# A nanobody interface with a clan AA aspartic protease

The target was a clan AA aspartic protease: MGYARVKGLIGRRKGEGEEVEFLVDTGAFYTIIPPTLAERLHVKAVEVTELTLADKRRVMAGVTVAYIKLLDREGDLPIAIMDSPEPLLGATTLEGLGLKVDPVTGKLEHSRPYGLATL

Starting nanobody, numbered sequentially along the chain: EVQLVESGGGLVQPGGSLRLSCAASGRSLLLYNTAWYRQAPGKGRELVAGINIVGGTEYADSVKGRFTISRDNAKNTLYLQMNSLRPEDTAVYYCAAVEAKVPRLGVYGESEYDYWGQGTLVTVSS

Co-folded model of the target and the binder:
């Protein structure tokens, strides 16, 4: 079974930050970046809290909002800051940008028209 | 855990406007799907508007085009801008929250919200 990896921009605000390769993990609710990347981007947690991960583990993580651009779509989205061997792209970022991962190709595609608010 | 306090209610004439605020403490609202509900005398609580952690919104048909839900994460506050108010908008307005623990980011029913404020009264009368 292959893993999907996608490139995107992440930073404190539009025009800042760097390109990052995310491992797509739709079992992760939040997009996750390691603390070393958060430090480099000057992205600071607004709260440190206990999160329950998709596999039921409970971990302490910083939470905040970060600017993310994937494909042709961008926005300010909630993320978690916690230990991870690599950045993970989670379900909230995909839903927030109206994107999905094609299960056959592993590539990002639009799941809805851009510019429409969704719940 | 999260505590919610509504404010901004009052007496207003038909056609007027009010802005309700729901100040949250204890936890950051960025972790929560949130909504405004209202309850008129003798009636059940009904959804007015919801906003989820990624900014998606929904509105009751009766308020579409007149009310706007919004959220300011820096102030940890949920808002309801109410314009073109009508006597039938008279109710106690409640803010509600539920932690967004699963990838479901869609519409939530009243019973799914775990945290509620004590309410703020809006009276619309001539």
């Amino acid at each position: 079974m292959g893993y999907a990896r996608v490139k995107g921009l992440i930073g404190r605000r539009k025009g800042e930050g760097e390109e990052v390769e995310f491992l797509v993990d739709t079992g992760a609710f939040y997009t996750i970046i390691p603390p070393t990347l958060a430090e480099r981007l000057h992205v600071k947690a607004v709260e440190v809290t206990e999160l329950t991960l998709a596999d039921k583990r409970r971990v302490m993580a910083g939470v905040t909002v970060a600017y993310i651009k994937l494909l042709d779509r961008e926005g300010d989205l909630p993320i978690a800051i916690m230990d991870s061997p690599e950045p993970l792209l989670g379900a909230t970022t995909l839903e927030g940008l109206g994107l999905k991962v094609d299960p056959v190709t592993g590539k990002l595609e639009h799941s809805r028209p851009y510019g429409l608010a969704t719940l | 855990e999260v505590q919610l306090v509504e404010s901004g209610g009052g007496l207003v004439q038909p056609g007027g406007s009010l802005r309700l605020s729901c100040a949250a403490s204890g936890r950051s609202l960025l972790l929560y799907n949130t909504a405004w509900y209202r309850q008129a005398p003798g009636k059940g609580r009904e959804l007015v508007a919801g906003i989820n952690i990624v900014g998606g919104t929904e509105y009751a048909d009766s308020v579409k085009g007149r009310f706007t839900i919004s959220r300011d994460n820096a102030k940890n506050t949920l808002y309801l801008q109410m314009n073109s108010l009508r006597p039938e908008d008279t109710a106690v307005y409640y803010c509600a929250a539920v932690e967004a623990k699963v990838p479901r980011l869609g519409v939530y029913g009243e019973s799914e919200y775990d945290y509620w404020g004590q309410g703020t009264l809006v009276t619309v009368s001539s």

All structures and effects described here came from computation, and none was measured in an experiment.

## The surfaces under CDR1 and CDR2

The first step paired L30Y in the binder's CDR1 loop with G106D in CDR3, and it was predicted to weaken binding greatly. Binder Leu30 had rested against Val46, Val63 and Thr64 on the target's strands, while binder Gly106 had no steady partner. The variant could not be placed on the target with confidence, so its contacts were unknown. A bulky tyrosine may have fitted that largely aliphatic patch poorly, but the aspartate also added a charge and restricted the backbone, and either swap could have been responsible. The starting design remained the template, the best design so far and the one on which the next swaps were made.

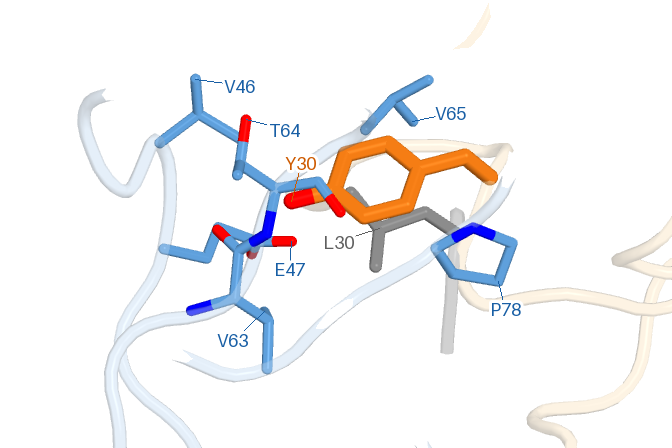
L30Y is shown near target Val46, Val63 and Thr64, with the old side chain in gray, the new one in orange and target residues in blue. In every panel, a dashed line is a polar contact in that particular model; a bond that most other predictions lack is treated as absent in the text.

Next came I51F, V54Q and T57L, all in CDR2, which together were computed to be unfavorable. Binder Val54 had bridged target Leu77 and Pro78 on a strand and Thr92 and Gly96 on a helix. Glutamine kept only the helix contacts, perhaps because its polar amide suited the nonpolar strand residues less well. Binder Thr57 had shared a backbone hydrogen bond with target Thr118, whereas Leu57 only grazed target Ala117. Binder position 51 made no steady contact in either form, and binder Pro103 gained one with target Ala91. The loss could not be assigned to one swap, and none was kept.

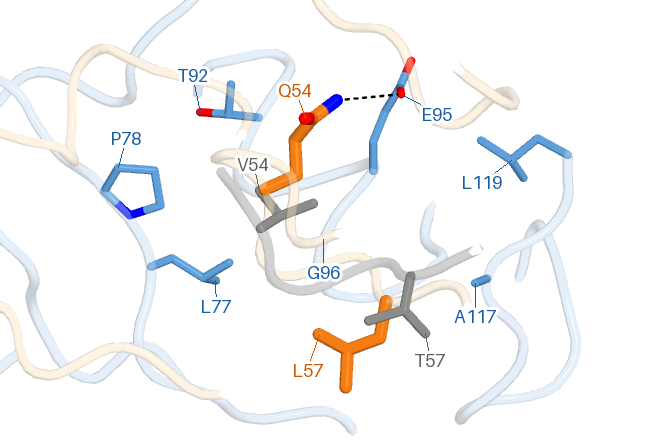
V54Q and T57L are shown with target Leu77, Pro78, Thr92, Gly96 and Ala117.

Combining G56R in CDR2 with V102G in CDR3 was predicted to strengthen binding. Binder Gly56 had only brushed the target's C-terminal tail, but Arg56 lay against target Glu95 and Arg112 and formed a salt bridge with the glutamate. That attraction may have outweighed the repulsion between the neighboring arginines. Binder position 102 skimmed target Phe29 both before and after, although glycine could have helped by freeing the loop. Elsewhere, binder Arg27 lost its hydrogen bond to target Thr49, and binder Pro103 lost its contact with target Phe29. Both swaps entered the template, with their separate contributions unresolved.

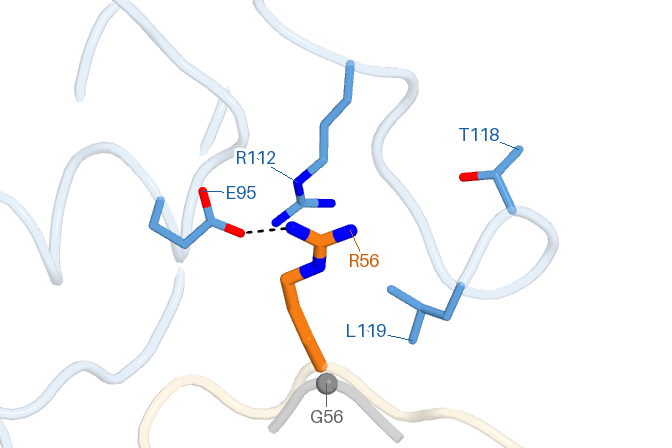
G56R is shown with target Glu95, Arg112, Thr118 and Leu119.

## Around target Glu47 and Pro78

The single CDR1 swap S28R was computed to be favorable. In this template, binder Ser28 made only glancing contact with target Glu47. Arg28 lay against that glutamate and made a backbone hydrogen bond to it. Binder Arg27 also gained a hydrogen bond to the backbone of target Val48, and binder Ile53 gained contact with target Tyr30. Arginine's long side chain offers a packing surface as well as a positive charge. Since no salt bridge appeared for Arg28, the benefit may have come mainly from seating CDR1 more closely along the strand. The swap was carried forward.

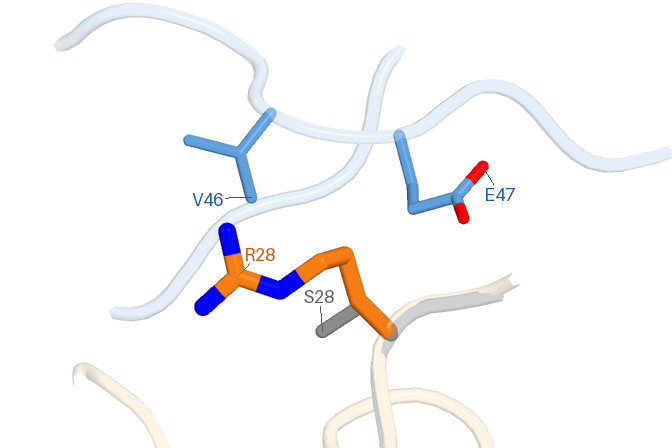
S28R is shown beside target Val46 and Glu47.

With V54I in CDR2, the prediction was weaker binding. Binder Val54 had touched target Leu77, Pro78, Thr92, Glu95 and Gly96. Isoleucine kept the helix contacts but lost Leu77 and Pro78, as glutamine had, and binder Arg56 lost its close packing against target Glu95. Isoleucine is nonpolar and branched like valine, so polarity alone could not explain this shared pattern. More likely, the site had little room for even one extra carbon. The template kept valine.

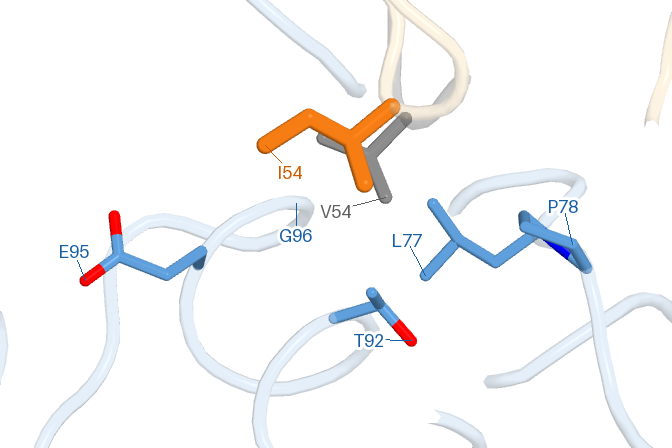
V54I is shown among target Leu77, Pro78, Thr92, Glu95 and Gly96.

A step joining the reversion R28S to E99K in CDR3 was computed to be strongly unfavorable. Binder Ser28 retained the backbone hydrogen bond to target Glu47 but not arginine's packing. Binder Arg27 and Leu31 also lost their packing against that glutamate, and Arg27 lost its bond to target Val48, although Leu31 picked up target Tyr30. Binder Lys99 preserved the hydrogen bond that Glu99 had made to target Thr49 and added one to the backbone of target Glu50. An extra hydrogen bond thus did not guarantee a better design. Looser CDR1 packing and the charge reversal could both have contributed, and neither swap was retained.

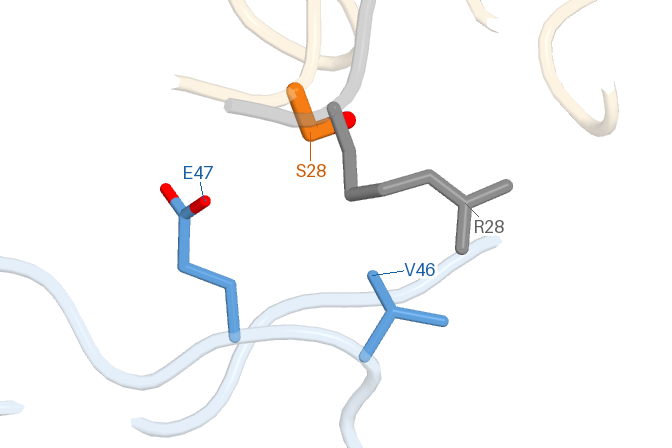
R28S is shown next to target Val46 and Glu47.

Placing proline in CDR2 through I53P was predicted to weaken binding sharply. Binder Ile53 had nestled against target Phe29, Tyr30 and Pro78, whose rings made natural partners for a branched hydrocarbon. No reliable bound arrangement emerged for the variant. Proline has less reach, constrains the backbone and lacks an amide hydrogen, so it may have both removed packing and distorted the loop beside binder Val54. Isoleucine stayed in the template.

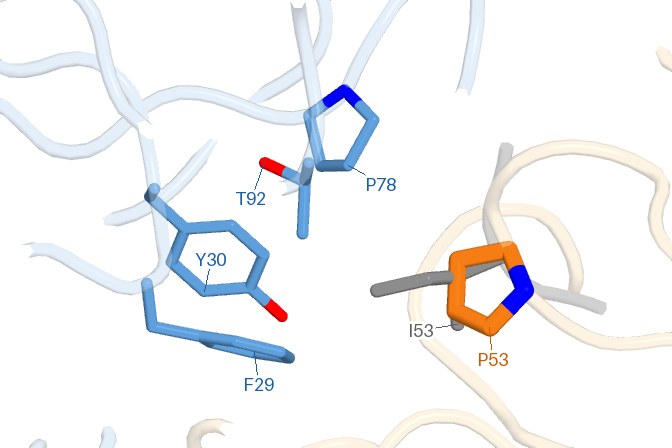
I53P is shown with target Phe29, Tyr30, Pro78 and Thr92.

## The strands carrying target Thr49 and Val63

The set R28S, L30I and E99K was computed to be unfavorable. Binder Ser28 and Lys99 kept hydrogen bonds to target Glu47 and Thr49, respectively. Binder Arg27 and Leu31 again lost packing against target Glu47, and Leu31 exchanged target Thr49 for Tyr30. However, where the template's Leu30 reached only target Val63 and Val65, Ile30 also covered target Val46 and Thr64. This variant differed from the earlier R28S and E99K pair only by L30I, and its setback was smaller, suggesting that isoleucine's shape suited the patch. The template was left unchanged.

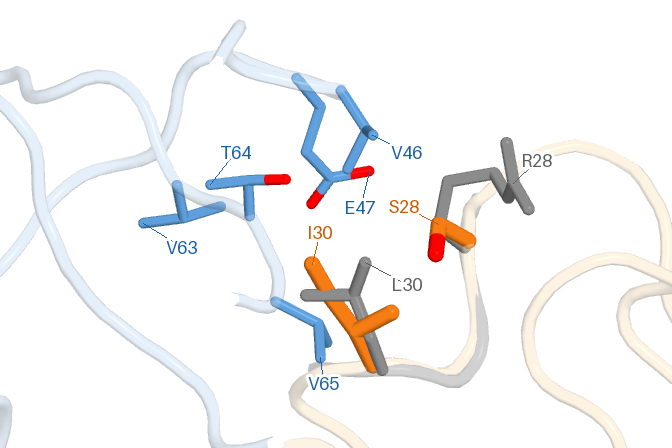
L30I and R28S are shown with target Val46, Glu47, Val63, Thr64 and Val65.

For K101W in CDR3, the computed effect was highly unfavorable. Binder Lys101 had made only light contact with target Phe29, Thr49 and Glu50, while tryptophan settled against target Thr52. In exchange, the hydrogen bonds from binder Glu99 to target Thr49 and from binder Arg27 to target Val48 disappeared, as did the packing of binder Leu31 against target Glu47. The large ring may have shifted both loops along the strand, which would explain how a lightly engaged position could matter so much. The swap was dropped.

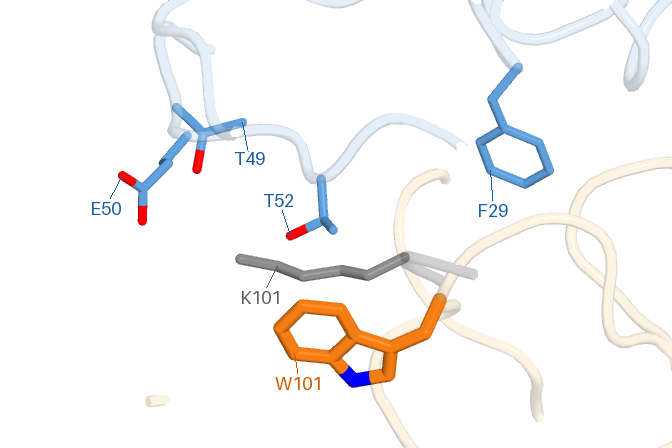
K101W is shown near target Phe29, Thr49, Glu50 and Thr52.

Another step combined L30I, R56G and G106R, one in each binding loop, and was predicted to strengthen binding. Binder Ile30 again extended leucine's coverage of target Val63 and Val65 to Val46 and Thr64. Returning binder position 56 to glycine removed both the salt bridge with target Glu95 and the like-charge encounter with target Arg112, leaving a faint touch on target Ala117. Binder Arg106 just reached target Leu119, where glycine had no steady contact. Broader packing at position 30 was the most visible explanation, but this step did not isolate it. All three swaps went into the template, alongside Arg28 and Gly102.

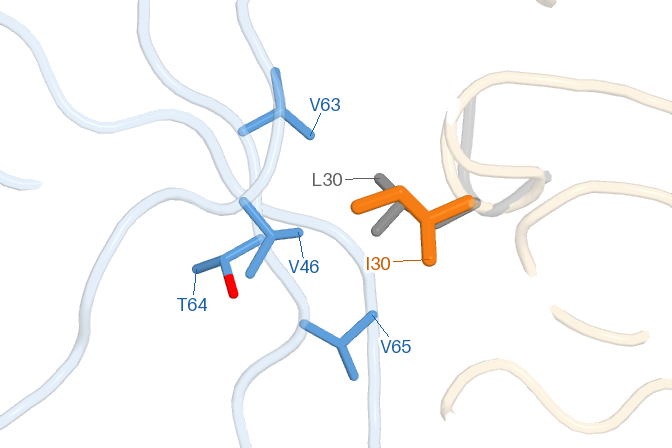
L30I is shown against target Val46, Val63, Thr64 and Val65.

## The target's helix, strands and C-terminal tail

The CDR2 swap V54R was predicted to weaken binding severely. Binder Val54 had still linked target Leu77 and Pro78 with Thr92 and Gly96, and the arginine variant gave no trustworthy model of the complex. Target Glu95 lay nearby, but an opposite charge is of little use if the side chain cannot fit. As with glutamine and isoleucine, the outcome was consistent with a site too tight for anything larger than valine, which was retained.

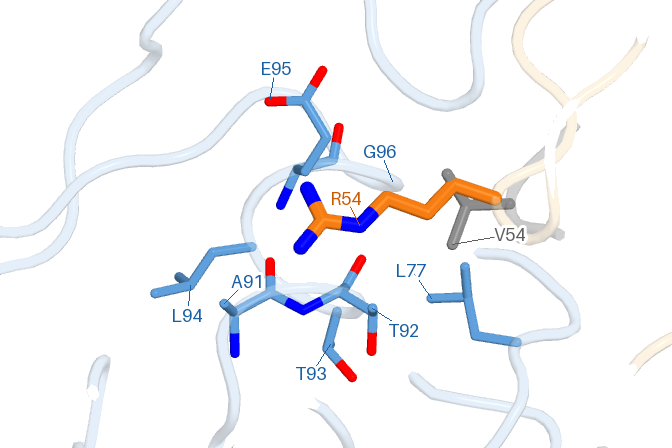
V54R, laid onto the earlier design's pose, is shown with target Leu77 and the stretch from Ala91 to Gly96.

Together, R28N in CDR1 and E99Y in CDR3 were computed to be very unfavorable. Binder Asn28 kept arginine's contact with target Val46 and its backbone hydrogen bond to Glu47, but no longer lay against the glutamate. Binder Tyr99 gave up the hydrogen bond to target Thr49 and only skimmed target Tyr30, Glu50 and Leu51. Once more, binder Arg27 and Leu31 lost packing against target Glu47, Arg27 lost its bond to target Val48, and Leu31 gained target Tyr30. Either swap might have loosened the hold on this strand, and both were discarded.

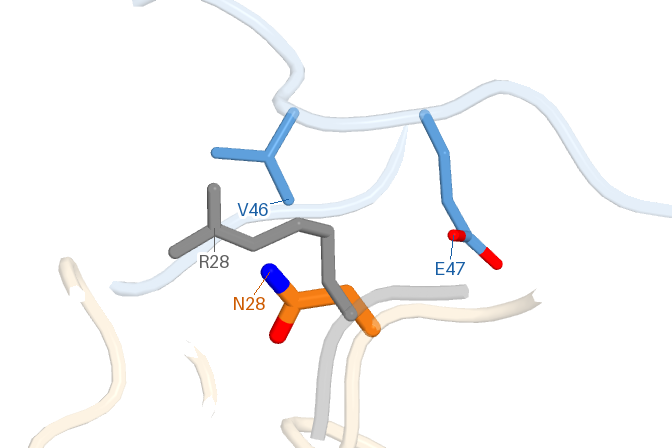
R28N is shown alongside target Val46 and Glu47.

Swapping in L31V in CDR1 and T57L in CDR2 left predicted binding about the same. The shorter binder Val31 kept target Glu47 and Val63 but no longer reached Thr49. Binder Thr57 had lain against target Thr118 and Leu119 and hydrogen-bonded to the latter. Leu57 lost that packing but made backbone-to-backbone hydrogen bonds with target Ala117 and Leu119. Such bonds need no particular side chain, which may explain the tolerance, though the swaps could also have offset each other. Neither was adopted.

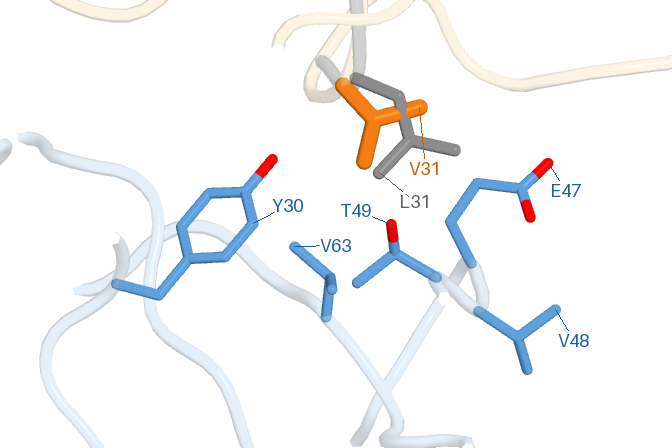
L31V is shown with target Tyr30, Glu47, Val48, Thr49 and Val63.

The pair G26S in CDR1 and Y59A in CDR2 was computed to be roughly neutral. Binder position 26 only brushed target Glu47, whether glycine or serine. Binder Tyr59 had leaned on target Leu119, and alanine lost that contact. Packing against the very end of a chain, which is often mobile, may have been worth little. The template stayed as it was.

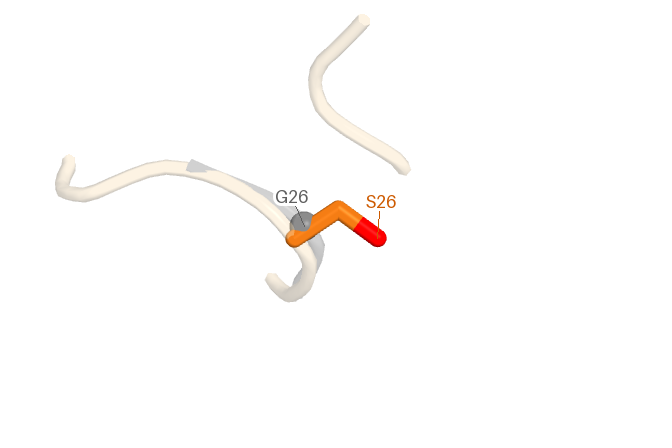
G26S is shown with no target residue close enough to be drawn.

## The surfaces under CDR2 and CDR3

When V54H in CDR2 was combined with E99Q and R106I in CDR3, binding was predicted to weaken greatly. In the template, Val54 sat between the target's strand and helix, Glu99 bonded to target Thr49, and Arg106 lightly touched target Leu119. The variant's placement was too uncertain to reveal new contacts. Crowding by histidine would fit the other results at position 54, but the accompanying swaps also removed charges from CDR3 and could have shared the blame. None was carried forward.

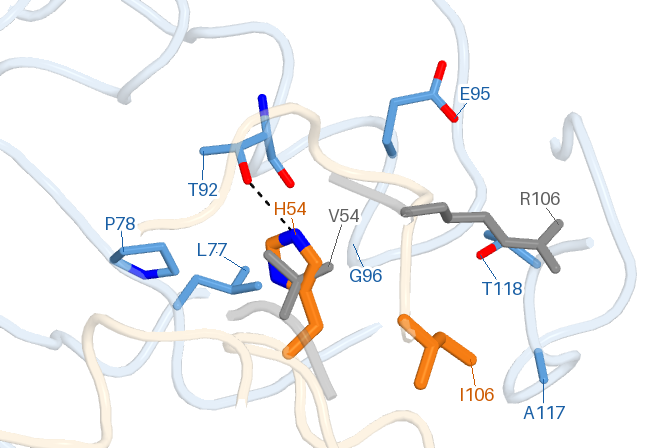
V54H and R106I are shown with target Leu77, Pro78, Thr92, Gly96, Ala117 and Thr118.

The CDR3 swaps E99L and K101L were computed to be strongly unfavorable. Binder Glu99 had hydrogen-bonded to target Thr49, and binder Lys101 had lain loosely by target Phe29, Thr49 and Glu50. Leucine side chains cannot form hydrogen bonds and may have been poor partners for this partly polar surface. No dependable complex was obtained to support that reading or separate the swaps, and the template kept both charged residues.

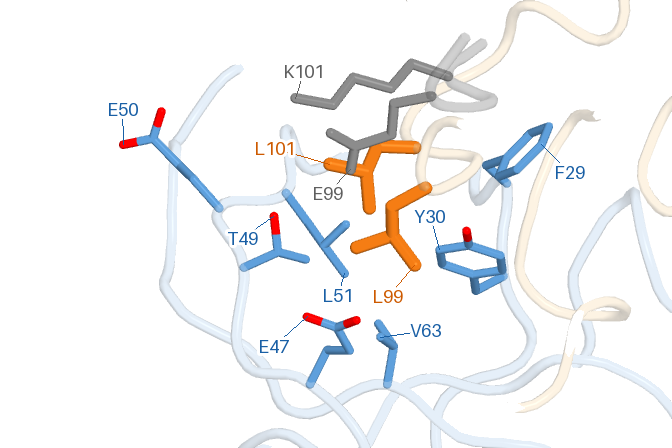
E99L and K101L are shown near target Phe29, Tyr30, Thr49, Glu50 and Leu51.

## The whole interface

The best design overall carried S28R, L30I, V102G and G106R, with binder position 56 back at its original glycine. Its interface was modelled with confidence, and it was predicted to bind far better than the starting nanobody.

Final sequence: EVQLVESGGGLVQPGGSLRLSCAASGRRLILYNTAWYRQAPGKGRELVAGINIVGGTEYADSVKGRFTISRDNAKNTLYLQMNSLRPEDTAVYYCAAVEAKGPRLRVYGESEYDYWGQGTLVTVSS

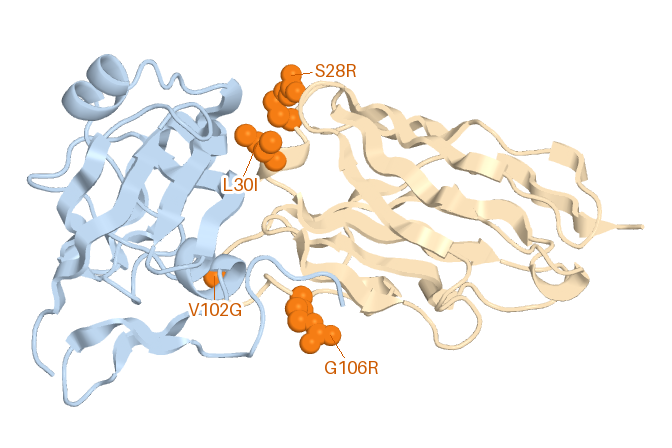
The final complex is shown with the target in pale blue, the binder in pale orange and the side chains that differ from the start as orange spheres.

The predictions favored a CDR1 lying closely along the target's strands. Binder Arg27 supplied a salt bridge to target Glu47, and the long Arg28 packed beside it. Aliphatic side chains at binder positions 30 and 31 covered the patch around target Val63, with isoleucine apparently preferred at 30. In CDR2, the predictions favored a branched hydrophobic Ile53 against target Phe29, Tyr30 and Pro78, and a compact Val54 between strand and helix, while binder position 57 paired its backbone with the target's tail. The favored CDR3 kept Glu99 bonded to target Thr49, Ala100 against target Phe29, and Leu105 across target Phe29, Thr92 and Glu95, though binder positions 100 and 105 were never varied.

Binder positions 26, 31, 57 and 59 tolerated the paired swaps tried there, and the individual value of Gly102 and Arg106 remained unknown. The predictions argued against a larger side chain at binder position 54, proline at 53 and tryptophan at 101. They also disfavored every variant that shortened binder Arg28 or replaced binder Glu99, although those swaps always came with others.